A nanobody against a copper chaperone from Hymenobacter

The surface our binder covered was the edge of a beta sheet, together with the end of a helix and the loops nearby. It offered exposed backbone, a pair of leucine side chains and several charges. It belonged to a copper chaperone from Hymenobacter, possibly one domain of the full protein.

The target sequence: MDQSNSSPSDLTQLVRYVLEIKSLHDDAAIVRVREVLTGLGLLVDRVEGNEVEVAAGHSAKPVTDDIDKALRKAGFELVNFTPTVG

The starting nanobody: QVQLVESGGGLVQAGGSLRLSCAASGYTSSINIMGWYRQAPGKERELVAGIVVGGGGTYYADSVKGRFTISRDNAKNTVYLQMNSLKPEDTAVYYCAALVKGPPYTQYWGQGTQVTVSS

Structure prediction before any mutation:
């Protein structure tokens, strides 16, 4: 039943991105990456392998350079990012 | 500066329903997004659903689409998660979260409420 107060197709929806980040091999690294991405206004969904799935609103959509800079400052390397259509 | 209080968790049989509530208090005018995460024993915390304050956008994890509905009562600064057709794999501690505008954006967490789905 789609009695929700909002519909993804009607107005705005959160846009999902998949980020590939080098060296996400331990829990400490995952925690650090989550903190960095959250600080940029992204909702971190999950981390699997070297991929991080995040969601952002259209108006708060981060610029790729901002993500790259923040990750590099924290010692991580952004290898790729891909918007997904959900 | 933002406090989140969850309620509505409990024990339910598979196929049943629960409605979680999360009341926000404090400096709530800067909340950008509210949502629900869950964490099962031995697993990482994962995002279940999110809702943009004032903008109407929502997000659902693929595992809950069609079964869970997030909604917000603007007058009460309260977010709800209606969970239908519950499965044993939905068993987890559910955490309310609020993403507060920055710089830097800060995420606040509730204490969690246990949801247990028995087969």
């Amino acid at each position: 039943m789609d009695q929700s107060n909002s519909s993804p197709s009607d107005l705005t929806q959160l846009v999902r991105y998949v980020l590939e980040i080098k060296s996400l091999h331990d829990d400490a690294a995952i925690v650090r990456v989550r903190e960095v991405l959250t600080g940029l206004g992204l909702l971190v969904d999950r981390v699997e392998g070297n991929e991080v799935e995040v969601a952002a609103g259209h108006s708060a959509k981060p610029v790729t350079d901002d993500i790259d800079k923040a990750l590099r400052k924290a010692g991580f390397e952004l290898v790729n990012f891909t918007p997904t259509v959900g | 500066q933002v406090q989140l209080v969850e309620s509505g968790g409990g024990l339910v049989q598979a196929g049943g329903s629960l409605r979680l509530s999360c009341a926000a208090s404090g400096y709530t005018s800067s909340i950008n997004i509210m949502g629900w995460y869950r964490q099962a024993p031995g697993k990482e915390r994962e995002l279940v659903a999110g809702i943009v304050v004032g903008g109407g956008g929502t997000y659902y994890a693929d595992s809950v689409k069609g079964r869970f509905t997030i909604s917000r009562d603007n007058a009460k600064n309260t977010v709800y998660l209606q969970m239908n057709s519950l499965k044993p794999e939905d068993t987890a501690v559910y955490y309310c979260a609020a993403l507060v505008k920055g710089p830097p954006y800060t995420q606040y967490w509730g204490q969690g409420t246990q949801v247990t789905v028995s087969s």

All the structures were computed, and every effect on binding was a call based on how a prediction model judged the interface, with nothing measured. Residues are numbered sequentially along each chain, without an antibody numbering scheme.

At the start, the binder's framework lay along the target's strand from Leu43 to Asp45. Of the binding loops, CDR1 touched the target's Leu43, CDR2 covered its Leu14 and Arg16, and CDR3 reached its helix end around Gly39. Each step made substitutions in the binder and was compared with the parent sequence, the best design up to that point.

Step 1. We began with tryptophan in place of Ile33, a CDR1 residue that rested against the target's Leu43. Predicted affinity for the target worsened. The model could not place this variant reliably, perhaps because the large indole ring did not fit the space isoleucine had filled.

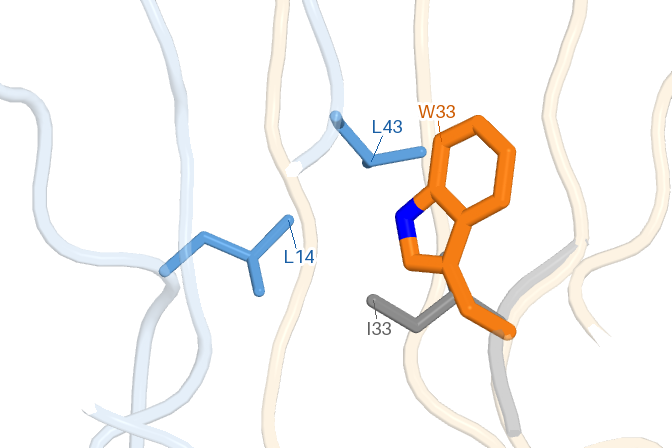
Tryptophan in place of Ile33, laid onto the parent's pose near the target's Leu14 and Leu43, with the old side chain gray, the new one orange and target residues blue. Each close-up shows one of several predicted models, with close polar atoms joined by dashes; only those that persist from model to model count as bonds in the text.

Step 2. Next came lysine in place of Tyr105, in CDR3. The tyrosine lay against the target's Leu40 and Gly41 and shared a backbone hydrogen bond with its Gly39. Introducing lysine decreased the predicted affinity. No dependable pose emerged, and a flexible, charged chain was probably a poor replacement for a flat ring on this uncharged patch.

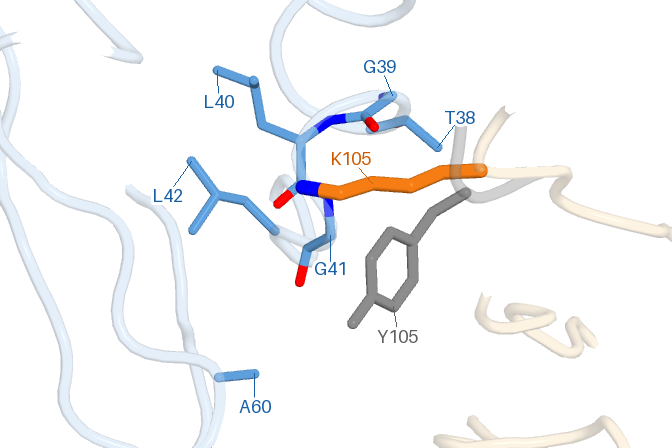
Lysine in place of Tyr105, laid onto the parent's pose, with the target's Gly39, Leu40 and Gly41.

Step 3. This step combined alanine in place of Gly56, in CDR2, with proline in place of Leu99, in CDR3. The glycine grazed the target's Thr12, while the leucine packed against its Gly41 and Leu43. The predicted binding outlook was negative, and the pose was uncertain. Proline may have cost packing and constrained the loop, but we could not separate its effect from alanine's.

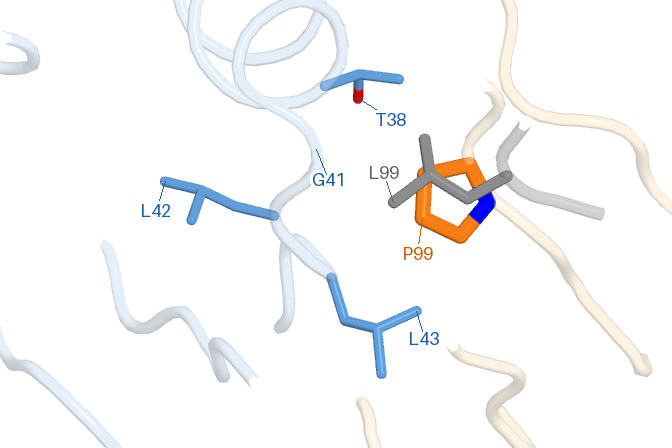
Proline in place of Leu99, with the target's Gly41, Leu42 and Leu43.

Step 4. We tried tyrosine in place of Asn32, in CDR1, and glycine in place of Pro103, in CDR3. Neither original residue touched the target consistently. With both in place, the target was predicted to be engaged about as well as by the parent sequence. The variant had no reliable pose to interpret, and the starting design remained the parent.

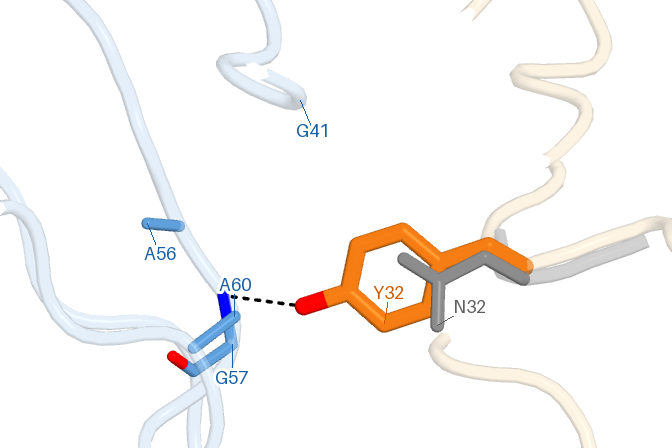
Tyrosine in place of Asn32, with the target's Gly41, Gly57 and Ala60.

Step 5. Then came glutamate in place of Val52, a CDR2 residue that sat against the target's Leu14. Our model suggested that this greatly enhanced recognition of the target. Glutamate kept that contact, added packing on the target's Gly57 and hydrogen-bonded to the backbone of its His58. The likely advantage was a carbon stem for packing joined to a polar tip, which valine lacked. Elsewhere, the binder's Glu46 gained a salt bridge to the target's Arg46, and the binder's Glu44 no longer sat near the like charge of the target's Asp27, although the binder's Tyr60 lost a hydrogen bond. This variant became the parent sequence.

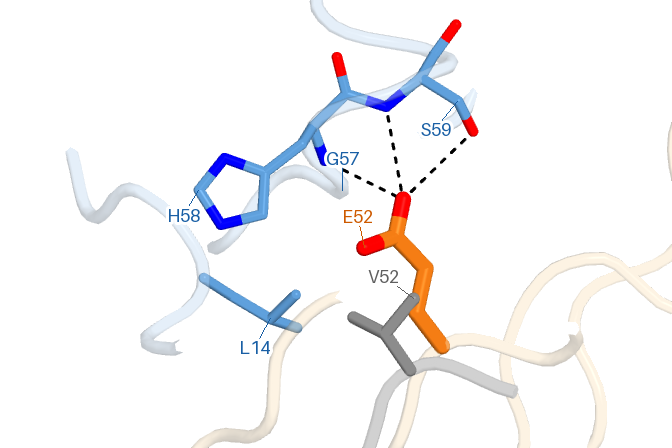
Glutamate in place of Val52, with the target's Leu14, Gly57, His58 and Ser59.

Step 6. We next had aspartate in place of Glu52, which touched the target's Leu14, Gly57 and His58. Set against the parent sequence, the variant was predicted to bind less well. Aspartate kept the hydrogen bond to the target's His58 backbone but lost the packing. The charge was the same, so the extra carbon of glutamate seemed to matter.

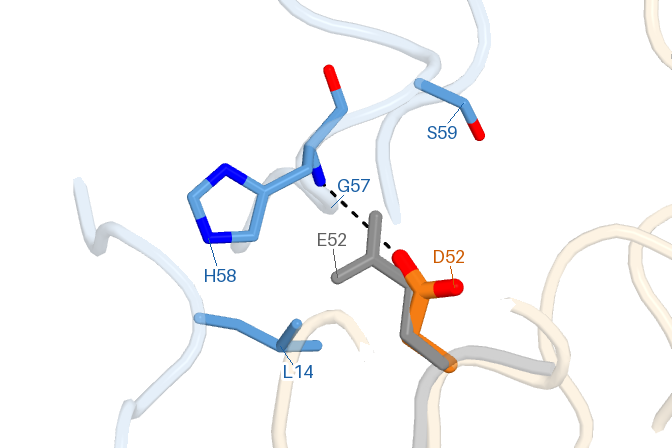
Aspartate in place of Glu52, with the target's Leu14, Gly57 and His58.

Step 7. This step paired aspartate in place of Gly57, in CDR2, with valine in place of Tyr105. The glycine brushed the target's Thr12 to Leu14 and His58, and the tyrosine now covered the target's Gly39 to Gly41 and Ala60. Predicted affinity worsened sharply, and no convincing pose was found. A new charge in close quarters, the loss of the ring, or both could have been responsible.

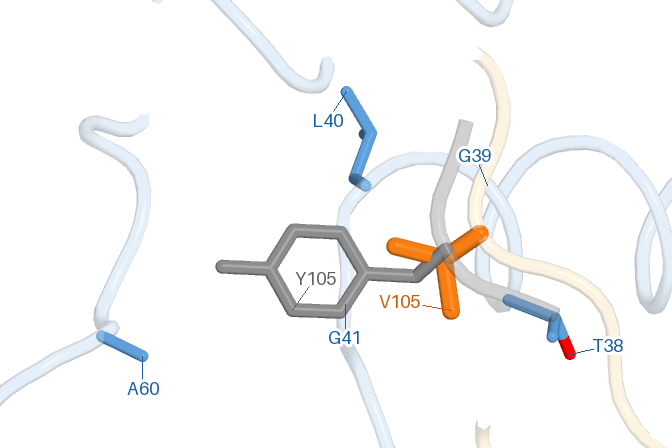
Valine in place of Tyr105, with the target's Gly39, Leu40, Gly41 and Ala60.

Step 8. Here we had isoleucine in place of Tyr59, in CDR2, and glutamine in place of Tyr105. The first tyrosine packed against the target's Leu14, Arg16 and Ala55, and the second against its helix end. Introducing the pair greatly decreased the predicted affinity. Isoleucine kept that packing, whereas glutamine touched only the target's Gly41 and lost the backbone hydrogen bond. The salt bridge from the binder's Asp62 to the target's Arg16 also went. The contacts cast suspicion on glutamine without isolating it.

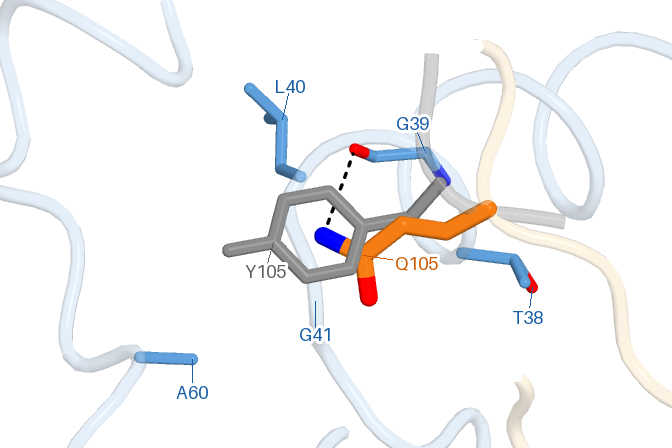
Glutamine in place of Tyr105, with the target's Gly39, Leu40, Gly41 and Ala60.

Step 9. We tried phenylalanine in place of Glu52, the residue bonded to the target's His58 backbone. The predicted binding outlook was strongly negative. The model settled on no clear pose. A phenyl ring could not form that hydrogen bond, and it may also have been too bulky.

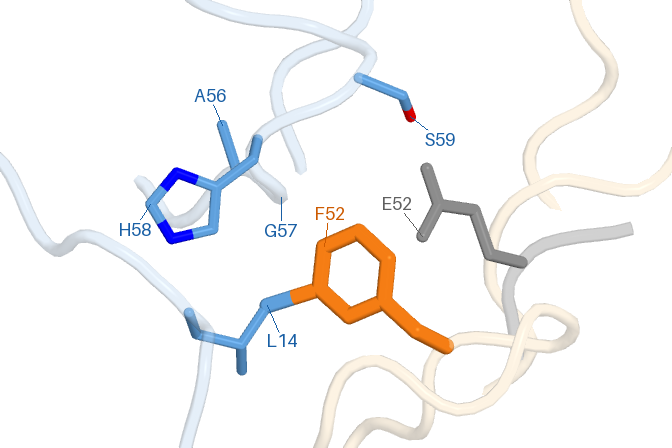
Phenylalanine in place of Glu52, with the target's Leu14, Gly57, His58 and Ser59.

Step 10. Then came serine in place of Glu52, which spanned the target's Leu14 and its loop at His58. With serine in place, the target was predicted to be engaged far less well than by the parent sequence. The pose was again uncertain. Serine can hydrogen-bond, but it was uncharged and probably too short to reach.

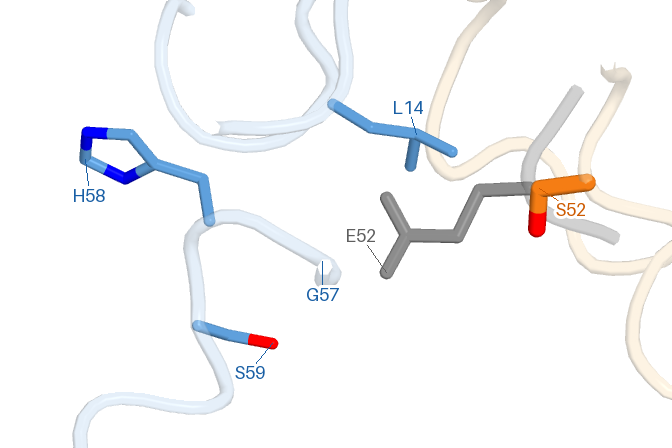
Serine in place of Glu52, with the target's Leu14, Gly57, His58 and Ser59.

Step 11. In CDR3 we had leucine in place of Pro104, which rested on the target's Gly39. Our model suggested that recognition was essentially unaffected. Leucine made the same contact, with small gains and losses of packing elsewhere, so the proline ring seemed dispensable. The parent sequence stayed as it was.

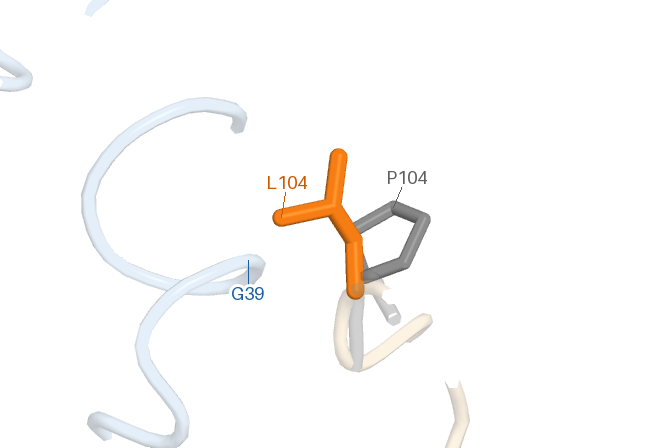
Leucine in place of Pro104, with the target's Gly39.

Step 12. Next was threonine in place of Tyr105, whose ring covered the target's helix end and Ala60. Against the parent sequence, predicted binding was inferior. Threonine still touched the target's Gly39 and Gly41, but lost its Leu40, its Ala60 and the backbone hydrogen bond. The binder's Asp62 also lost its salt bridge. A small side chain apparently covered too little of this patch.

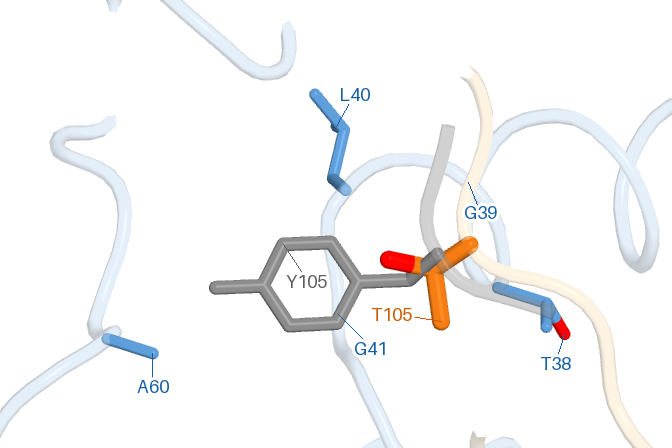
Threonine in place of Tyr105, with the target's Gly39, Leu40, Gly41 and Ala60.

Step 13. We tried tryptophan in place of Thr106, a CDR3 residue with no consistent contact on the target. Predicted affinity worsened greatly. There was no trustworthy pose, and the contacts did not explain the result.

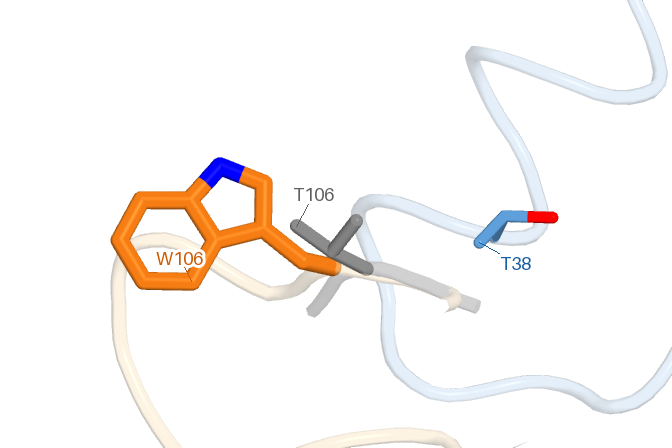
Tryptophan in place of Thr106, with the target's Thr38.

Step 14. This step combined serine in place of Gly57 with aspartate in place of Leu99. The glycine skimmed the target around Gln13, and the leucine lay against the target's Gly41 and Leu43. Introducing both greatly decreased the predicted affinity and left the pose unresolved. Burying a charge against a nonpolar surface is usually costly, though this pair alone could not assign the blame.

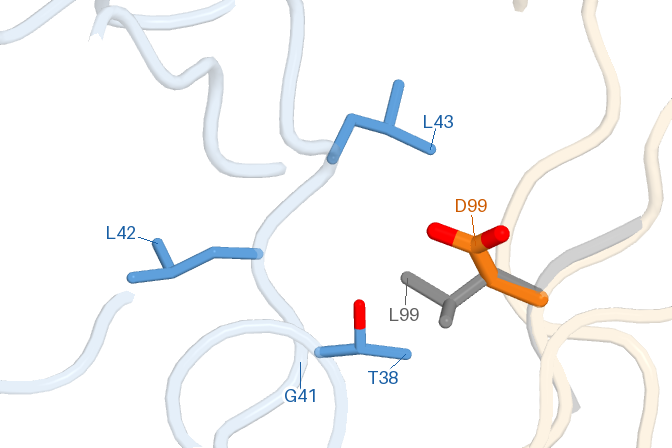
Aspartate in place of Leu99, laid onto the parent's pose, with the target's Gly41, Leu42 and Leu43.

Step 15. Now we had glutamine in place of Tyr105 on its own, replacing the ring that lay across the target's Gly39 to Gly41. The predicted binding outlook was strongly negative, with no reliable pose. Glutamine alone could therefore account for the loss in step 8, probably because a flexible amide could not supply the ring's broad packing.

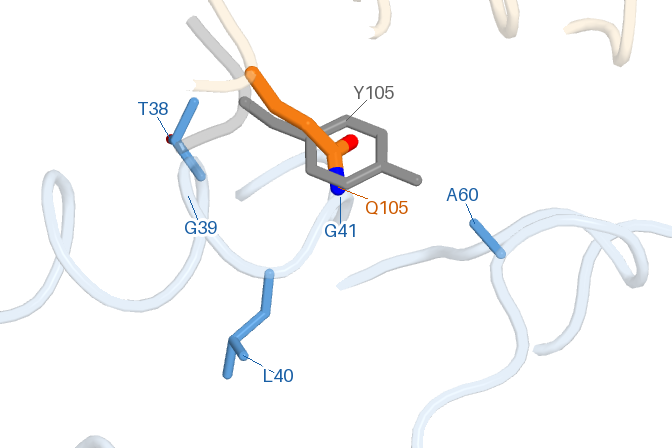
Glutamine alone in place of Tyr105, with the target's Gly39, Leu40, Gly41 and Ala60.

Step 16. We paired serine in place of Gly57 with glutamate in place of Thr106. The glycine made only glancing contacts around the target's Gln13, and the threonine had no steady partner. With both in place, the target was predicted to be engaged better than by the parent sequence. Serine packed against the target's Gln13 and glutamate grazed its Thr38, while the binder's Glu52 lost contact with the target's Leu14. Neither substitution could be credited alone, but serine's presence here pointed to aspartate as the likelier problem in step 14. This variant became the parent sequence.

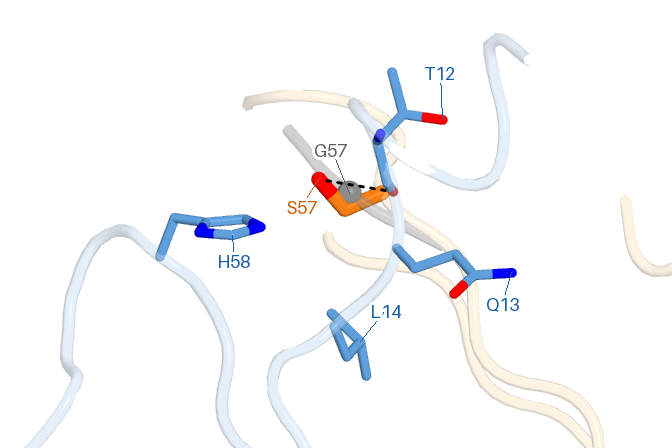
Serine in place of Gly57, with the target's Thr12, Gln13, Leu14 and His58.

Step 17. Then came phenylalanine in place of Tyr105, which packed on the target's Gly39 to Gly41 and Ala60. Our model suggested that recognition was about the same. Phenylalanine kept all that packing and the backbone hydrogen bond, although the binder's Asp62 lost its salt bridge. The ring, rather than the hydroxyl, seemed to be what counted. Tyrosine stayed in the parent sequence.

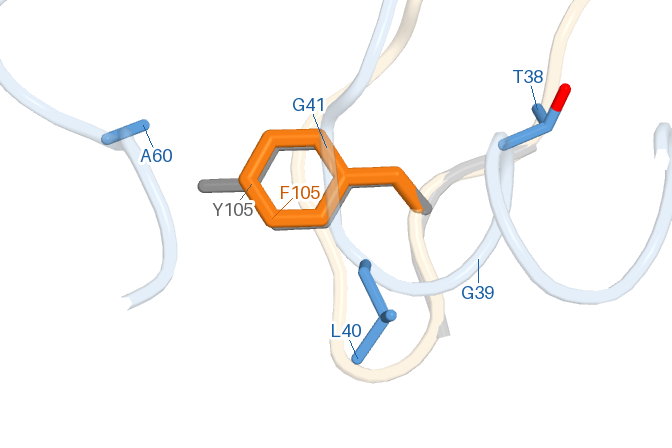
Phenylalanine in place of Tyr105, with the target's Gly39, Leu40, Gly41 and Ala60.

Step 18. We tried aspartate in place of Asn32 with isoleucine in place of Pro103. The asparagine brushed the target's Ser59 and Ala60, and the proline had no lasting contact. Set against the parent sequence, the variant's predicted binding was superior. Neither position changed its contacts. However, the binder's Ser57 gained a hydrogen bond to the target's Leu11 backbone and the binder's Leu99 reached the target's Leu42, while the binder's Tyr59 lost a hydrogen bond to the target's Asp45. The benefit may have come indirectly through loop shape, and both substitutions entered the parent sequence.

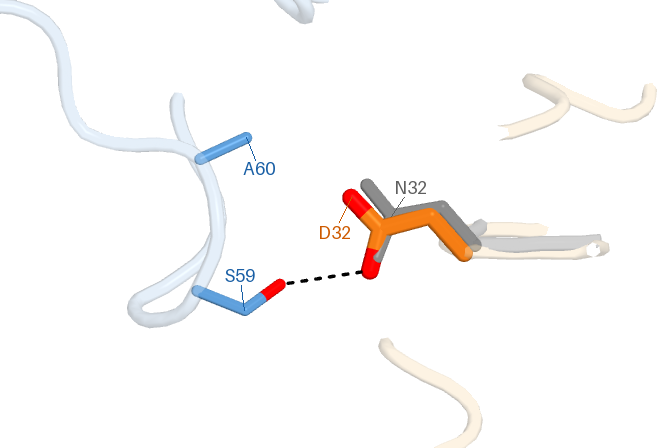
Aspartate in place of Asn32, with the target's Ser59 and Ala60.

Step 19. In CDR2 we had asparagine in place of Gly56, which grazed the target's Thr12. Predicted affinity was maintained. Asparagine found no steady partner, which probably explained the lack of effect, although the binder's Glu52 gained packing on the target's His58. The parent sequence was kept.

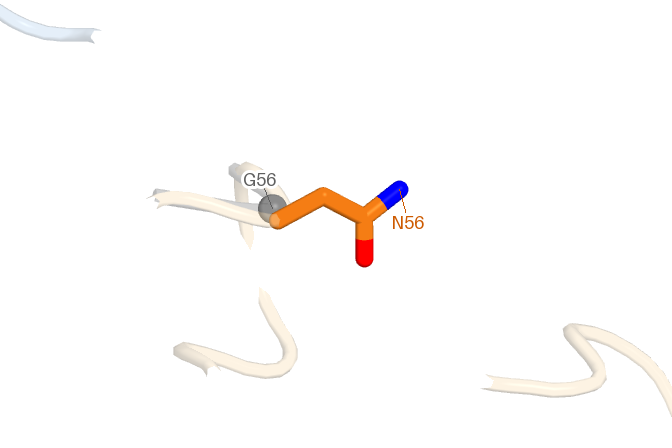
Asparagine in place of Gly56, with no target residue close enough to be drawn.

The best design overall came from step 18 and carried Asp32, Glu52, Ser57, Ile103 and Glu106. It was predicted to bind far better than the starting nanobody, with moderate confidence in the modelled interface.

Its sequence: QVQLVESGGGLVQAGGSLRLSCAASGYTSSIDIMGWYRQAPGKERELVAGIEVGGGSTYYADSVKGRFTISRDNAKNTVYLQMNSLKPEDTAVYYCAALVKGIPYEQYWGQGTQVTVSS

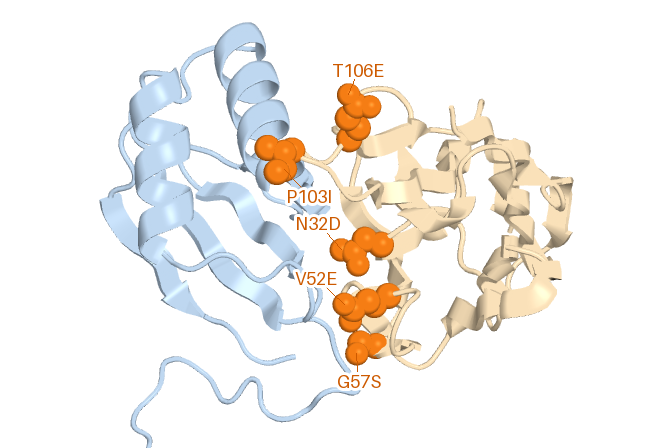
The final complex, with the target pale blue, the binder pale orange and the side chains that differ from the start as orange spheres.

So what did this target want from a binder? The predictions favored an aromatic ring, tyrosine or phenylalanine, at binder position 105, lying across the target's helix end. At position 52 they favored glutamate, long enough to pack against the target's Gly57 while bonding to the backbone of its His58 and Ser59. They also favored keeping Ile33 and, on less direct evidence, Leu99 as nonpolar cover for the target's Leu43.

Serine at binder position 57 added contacts with the target's Leu11 to Gln13, although it was only tested alongside other substitutions. In the final model, the binder's Tyr59 packed on the target's Leu14 and Arg16, and the binder's Tyr37 and Leu47 held the strand edge. The binder's Glu46 and Asp62 paired with the target's Arg46 and Arg16, respectively. None of these supporting contacts was tested alone.

Binder positions 32, 56, 103 and 104 appeared more forgiving. The predictions favored avoiding tryptophan at 33 or 106, shorter or aromatic side chains at 52, probably proline or aspartate at 99, and above all the loss of the ring at 105.